# Side-chain replacements in a minibinder against a Ruficoccus DUF3887 protein

The target was a DUF3887 domain-containing protein from Ruficoccus.

Target sequence: MKKAFLSLLTFFVLSTAAQAADSTPETVFIDKIWKAVESRKAESFMPLYYQGLPKELEPTFKELWNNLLTHGINSVAIKPVTEEEAKSEPASATIKDTTYVRNPAPSATLILTFKSDSASQGRFPISLVDGKYYLSSWKAQ

Starting binder sequence: GIVKFKLTNKKEDEDLLISISIYRDGKLLVMLSLQPLLAKEERNFDVEVAPADRPADYIVKVRVYYDLAKGKYKEYEQTVHN

Predicted starting complex, target first:
């Protein structure tokens, strides 16, 4: 119980904040991730990508999600990217004359822990865009 | 614990997109989704993992995607003793 103290301070505003807290960008996205996890299908994660995952990248990302799903998921959390982490990450890469750019640049990390060992985890980039979280991927330039 | 390792892209003019998985005793501890490793880049990684009861060997597996659209990769590994 870590946030109740802040809630109590602003009684009238608290009623409004409490409604907002139950439906934040984070809680909405975590619920979407859980629904995809519970489907046990990598295909369920594809619509969660910003602007939809490009069709040519689906085999790669489905394989990544399938590998993750074999471990069973214990928890789902969002951790903001620090300014230092954001500065250190290249925004593009060129492979065989095709330049891929992040779509979009990540602002947070999605962390999924495993049932087999709750300290073990998968980490995926996500971004907040216009008040909604999306999985970040890449797009060809 | 922190698993520390170094990756070098020895290619002169080609960047890589890689995924990294770290294992201990055959169990996946961390999977990092695709990230770039630029031409000639040497990058040090400090990856937090669940602590071990004793010194352990960690297997760092790196998938290097050479055809991202078809999901084709080559996998490399190195052992890190901690």

All structures and binding effects described here were predicted by computation, and none is an experimental measurement.

## Step 1: Tryptophan in place of Leu16

Tryptophan in place of Leu16, in the binder's second strand, was predicted to boost binding, and this became the best design so far. Leucine had only grazed target Ile95, and the larger indole lightly touched both Ile95 and Ala93. Elsewhere, binder Leu38 gained contact with Ala93, binder Leu68 traded target Tyr100 for Ile95, and the Leu34 backbone formed a hydrogen bond to target Arg102. Binder Asp15 lost its backbone pairing with target Thr94. Because tryptophan itself made so little contact, the benefit may have come from these surrounding adjustments.

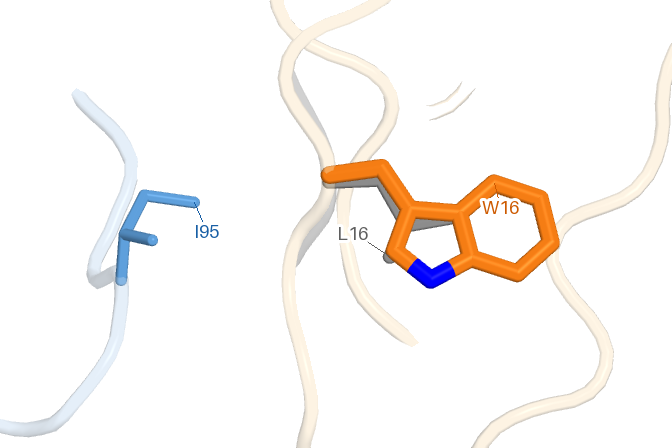
Tryptophan (orange) in place of binder Leu16 (gray), with target Ile95 (blue). Only one of the repeated predictions is pictured each time, with dashes for its possible hydrogen bonds; the description keeps to bonds found in a majority of the models.

## Step 2: Phenylalanine in place of Arg43 and leucine in place of Glu48

Phenylalanine in place of Arg43 and leucine in place of Glu48, both in the fifth strand, together left predicted binding about the same and were not kept. Arg43 had brushed target Pro90, whereas phenylalanine found no stable partner. The backbone hydrogen bond from position 48 to target Arg123 disappeared, and leucine only skimmed Ala119. Other changes, including a new salt bridge from binder Arg24 to target Asp117 and a lost hydrogen bond from binder Leu28 to target Ser120, may have offset one another.

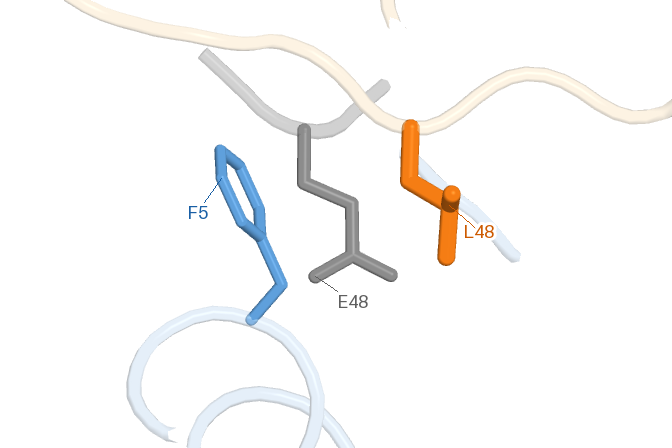
Leucine in place of binder Glu48, with target Phe5 drawn and the old binder superimposed on the new pose.

## Step 3: Leucine in place of Met31

The calculation disfavored leucine in place of Met31, so methionine stayed. This third-strand residue paired through its backbone with target Gln121 and Arg123, while its side chain lay against Asn67 and Leu68 of a target helix. Leucine preserved the pairing and the Leu68 contact but lost Asn67. The longer, unbranched methionine probably reached the helix more easily.

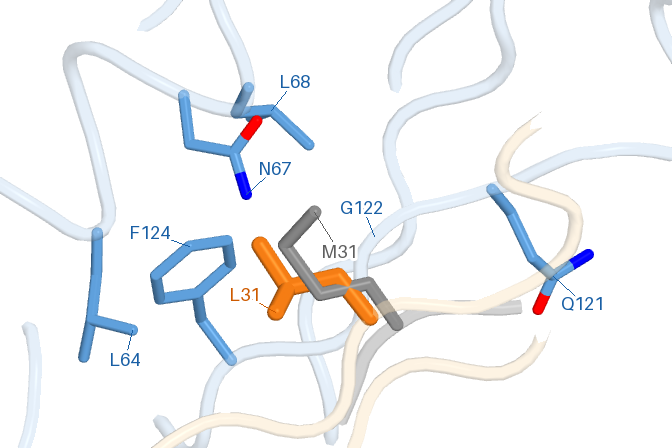
Leucine in place of binder Met31, with target Leu64, Asn67, Leu68, Gln121, Gly122 and Phe124.

## Step 4: Phenylalanine in place of Tyr73

Phenylalanine in place of Tyr73, in the seventh strand, had a neutral predicted effect and was not adopted. Tyrosine had made no consistent contact with the target, and phenylalanine merely brushed target Glu63. The hydroxyl group appeared to contribute little.

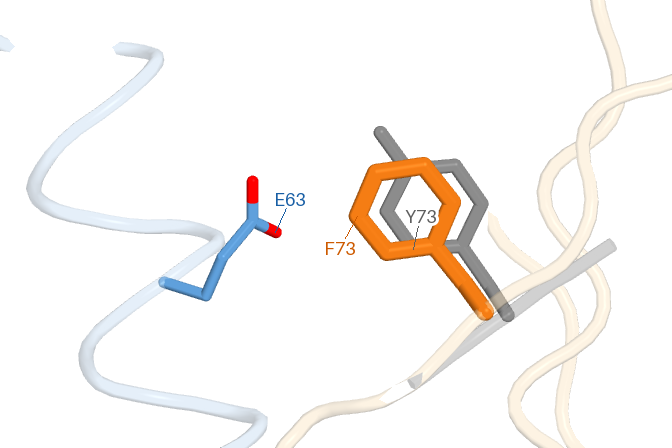
Phenylalanine in place of binder Tyr73, with target Glu63.

## Step 5: Phenylalanine in place of Pro36

The predicted effect of phenylalanine in place of Pro36, in the fourth strand, was positive, and it joined Trp16 in the best design so far. Proline had rested against target Pro90, Ala93 and Trp138. Phenylalanine gave up Pro90, kept the other two, and extended to Ile95 and Tyr100. A large aromatic ring plausibly filled this hydrophobic patch better than the compact proline. Binder Leu17 lost its contacts with Ile95 and Trp138, as though the ring had taken over its role. Binder Met31 gained target Leu64, and the hydrogen bond from binder Leu34 to target Arg102 was lost.

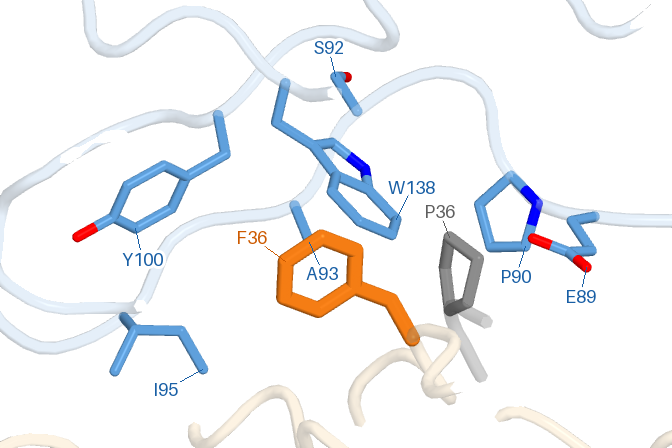
Phenylalanine in place of binder Pro36, with target Glu89, Pro90, Ser92, Ala93, Ile95, Tyr100 and Trp138.

## Step 6: Phenylalanine in place of Leu28

Phenylalanine in place of Leu28, in the third strand, was predicted to diminish binding and was discarded. Both side chains sat against target His71 and Phe114. With phenylalanine, however, the binder's backbone hydrogen bond to target Ser120 gave way to simple packing. The bulkier ring may have nudged the strand out of hydrogen-bonding position.

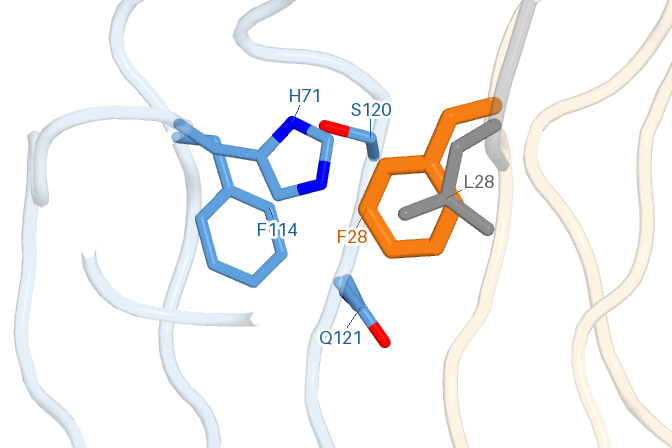
Phenylalanine in place of binder Leu28, with target His71, Phe114, Ser120 and Gln121.

## Step 7: Leucine in place of Phe36

Leucine in place of Phe36 was strongly disfavored by the calculation, and phenylalanine was retained. Leucine still met target Ala93 and Trp138, but it lay toward Pro90 and Ser92 and failed to reach Ile95 and Tyr100. Binder Met31 also lost target Leu64. Renewed backbone pairing between binder Asp15 and target Thr94, and packing of binder Leu68 against target Thr60, did not compensate. Hydrophobic character alone was evidently insufficient at position 36.

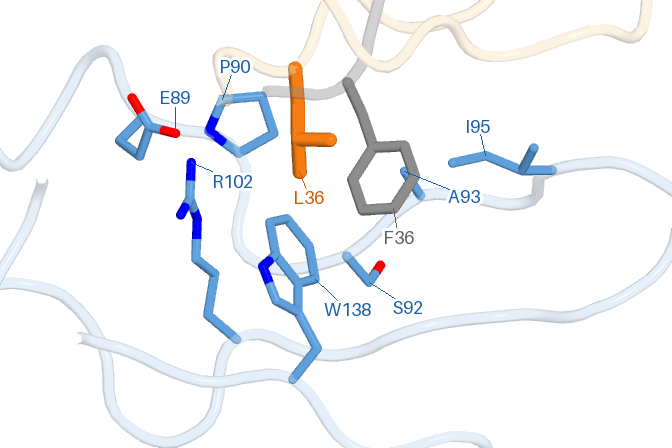
Leucine in place of binder Phe36, with target Glu89, Pro90, Ser92, Ala93, Ile95, Arg102 and Trp138.

## Step 8: Threonine in place of Ser19

Threonine in place of Ser19, in the second strand, had a negative predicted effect and was dropped. Each residue made only slight contact with target Leu64, and the backbone of binder Phe36 gained a hydrogen bond to target Glu89. These contacts did not explain the decline.

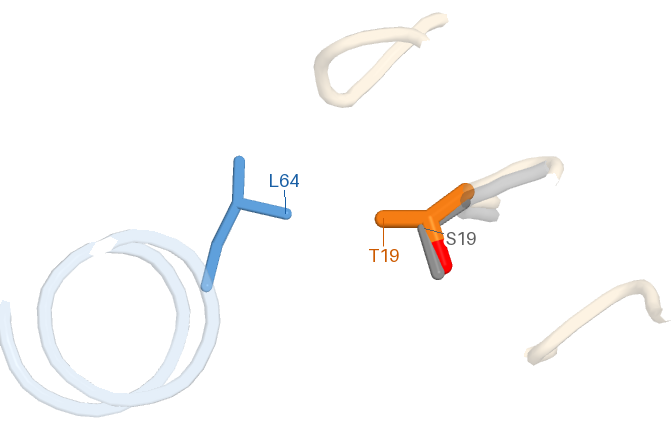
Threonine in place of binder Ser19, with target Leu64.

## Step 9: Valine in place of Phe36

Valine in place of Phe36 was predicted to diminish binding greatly and was not kept. It touched target Pro90, Ala93 and Trp138, as proline had, leaving Ile95 and Tyr100 out of reach. Binder Leu17 picked up Ala93 and Ile95, and Asp15 paired with target Thr94, but binder Met31, Leu34 and Leu38 each lost packing. Taken with the proline and leucine results, this suggested that the site needed the reach and broad face of an aromatic ring.

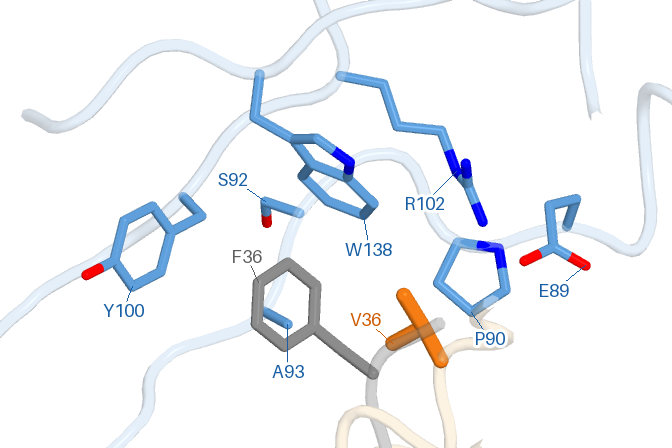
Valine in place of binder Phe36, with target Glu89, Pro90, Ser92, Ala93, Tyr100, Arg102 and Trp138.

## Step 10: Phenylalanine in place of Tyr73

Phenylalanine in place of Tyr73, now in a binder carrying Phe36, made no clear difference to predicted binding, and tyrosine remained. Here tyrosine grazed target Glu63 and phenylalanine lay more fully against it. A nonpolar ring presumably gained little from closer contact with a charged side chain.

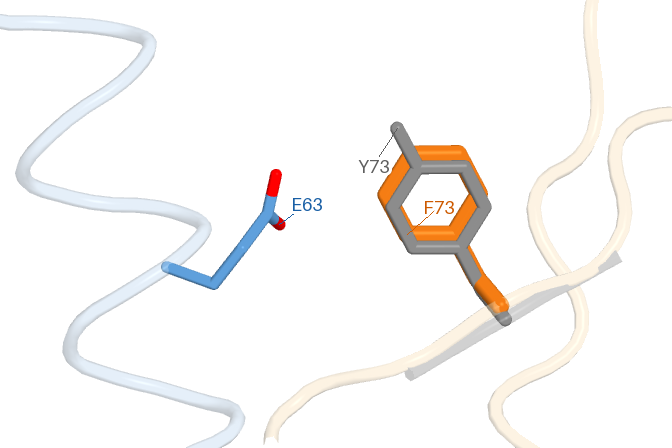
Phenylalanine in place of binder Tyr73, with target Glu63.

## Step 11: Proline in place of Ser33 and valine in place of Ala69

Two loop replacements, proline in place of Ser33 and valine in place of Ala69, were jointly disfavored by the calculation and set aside. Ser33 had paired through its backbone with target Arg123 and touched Phe124. Proline lay against Arg123, Phe124 and Pro125, but the pairing was lost, consistent with its lack of an amide hydrogen. Alanine had skimmed target Glu56 and Pro59, whereas valine pressed against Glu56.

The salt bridge from binder Arg63 to target Glu63 and the contact from binder Met31 to target Leu68 also disappeared. Gains elsewhere, including a salt bridge from binder Asp67 to target Lys96, did not make up the difference. The broken pairing was a plausible cause, although neither replacement was tested alone.

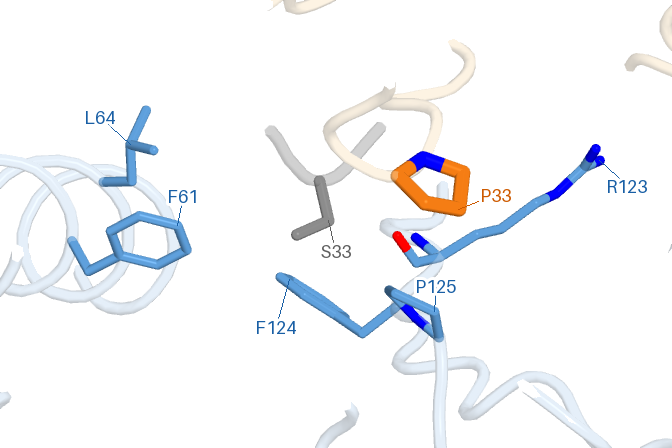
Proline in place of binder Ser33, with target Phe61, Leu64, Arg123, Phe124 and Pro125.

## Step 12: Proline in place of Leu34 and proline in place of Leu68

Two loop replacements, proline in place of Leu34 and proline in place of Leu68, were jointly favored by the calculation and entered the best design so far. Pro34 kept leucine's contacts with target Phe61 and Leu64 but not Thr60. Pro68 retained the backbone hydrogen bond to Thr60 and the packing against target Ile95, while losing Leu57. Beside it, binder Asp67 formed a salt bridge with target Lys96, and binder Ala69 settled against target Glu56 with a backbone-to-backbone hydrogen bond.

Neither proline cost a hydrogen bond to the target, and their rings may have held the loops in a suitable shape. Their separate contributions could not be resolved.

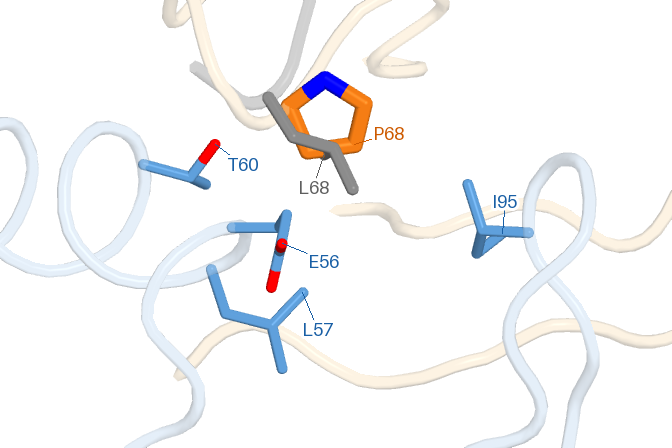
Proline in place of binder Leu68, with target Glu56, Leu57, Thr60 and Ile95.

## Step 13: Histidine in place of Tyr65

With histidine in place of Tyr65, in the sixth strand, predicted binding was essentially unchanged, and tyrosine was kept. Either ring rested on target Thr60, so the smaller one seemed adequate. Binder Pro68 gained contact with target Leu57, while binder Leu17 lost Thr60.

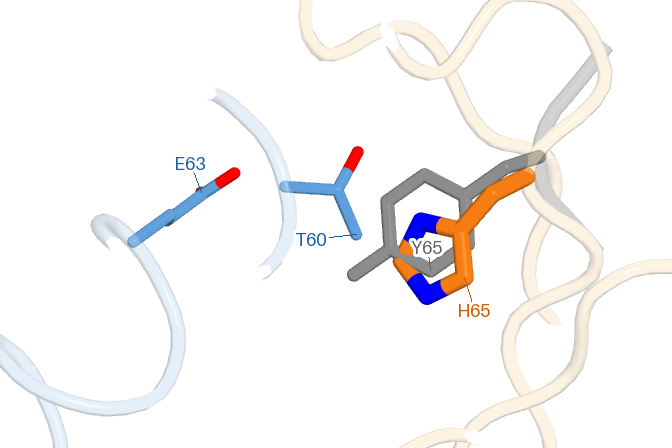
Histidine in place of binder Tyr65, with target Thr60 and Glu63.

## Step 14: Aspartate in place of Glu48

The calculation was indifferent to aspartate in place of Glu48, which was not carried forward. The shorter side chain lost the salt bridge to target Lys79, while the backbone hydrogen bond to target Arg123 persisted. That salt bridge apparently mattered little.

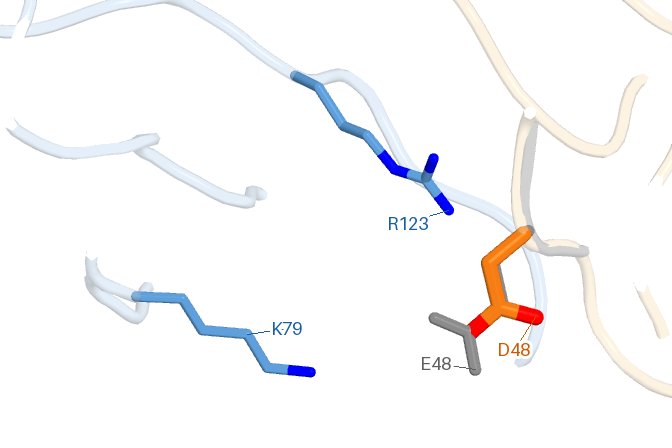
Aspartate in place of binder Glu48, with target Lys79 and Arg123.

## Step 15: Methionine in place of Ser19 and tyrosine in place of Leu38

Methionine in place of Ser19, combined with tyrosine in place of the loop residue Leu38, had a strongly negative predicted effect, and both were discarded. Methionine made fuller contact with target Leu64 than serine had. Tyrosine kept leucine's contacts with target Pro90 and Ala93 and added packing and hydrogen bonds with Ser92. Binder Met31 lost target Asn67, but this scarcely accounted for so large a decline. Crowding at position 19 was one possibility, given the threonine result, but the effects of the two replacements could not be separated.

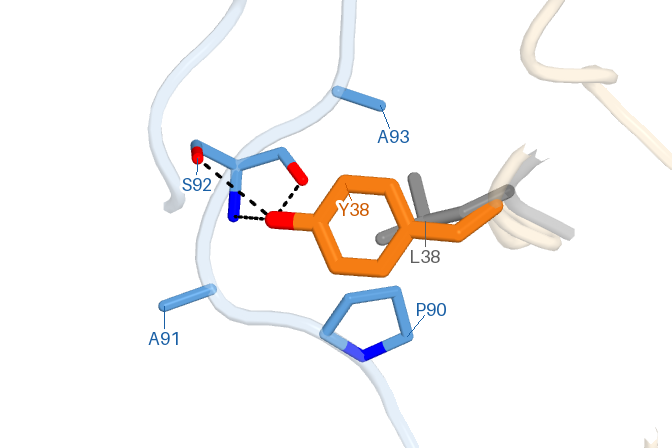
Tyrosine in place of binder Leu38, with target Pro90, Ala91, Ser92 and Ala93.

## Step 16: Tyrosine in place of Lys27

Tyrosine in place of Lys27, in the third strand, was neutral in the calculation and was not adopted. Lysine had lain against target Asp117 and formed a salt bridge with it, whereas tyrosine made no lasting target contact. This ion pair also seemed dispensable.

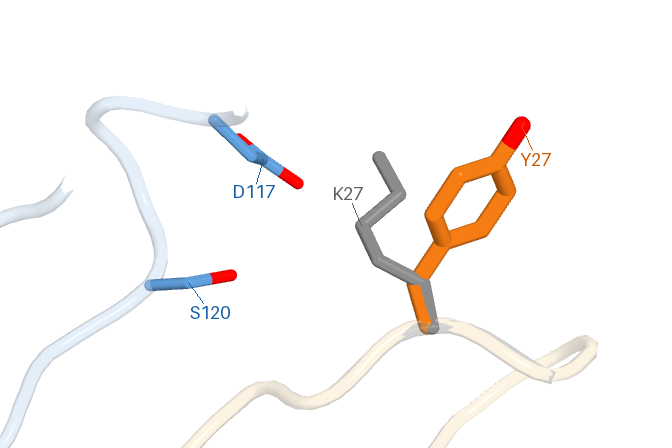
Tyrosine in place of binder Lys27, with target Asp117 and Ser120.

## The final design and what the predictions favored

The best design overall came from step 12 and differed from the start by Trp16, Pro34, Phe36 and Pro68. It was predicted to bind far better than the starting design, with a confidently modelled interface.

Final binder sequence: GIVKFKLTNKKEDEDWLISISIYRDGKLLVMLSPQFLLAKEERNFDVEVAPADRPADYIVKVRVYYDPAKGKYKEYEQTVHN

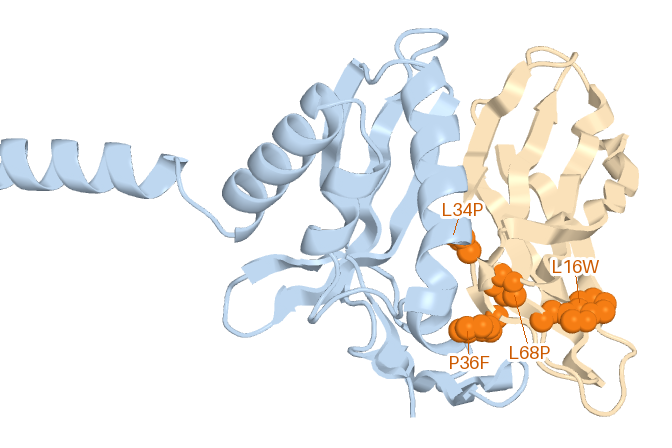
The final complex, with the target in pale blue, the binder in pale orange and side chains that differ from the start as orange spheres.

The predictions favored a binder that paired its backbone with the target's strand, through binder Leu29, Met31 and Ser33 to target Gln121 and Arg123. Along that stretch they preferred leucine to phenylalanine at position 28, against target His71 and Phe114, and flexible methionine to leucine at position 31, against target Leu64, Asn67 and Leu68. The clearest preference was for phenylalanine at binder position 36, spanning target Ala93, Ile95, Tyr100 and Trp138. Tryptophan was favored at position 16, as was the pair of loop prolines at 34 and 68, which met target Phe61 and Leu64, and Thr60 and Ile95, respectively.

The calculations argued against smaller aliphatic residues at binder position 36 and, less conclusively, against enlarging Ser19 or placing proline at position 33, where the backbone paired with the target. The salt bridges from binder Lys27 and Glu48 and the hydroxyl of Tyr73 could each be lost with little predicted effect. Overall, the models favored intact backbone pairing and hydrophobic side chains sized to their sites, and additional contacts alone did not ensure better predicted binding.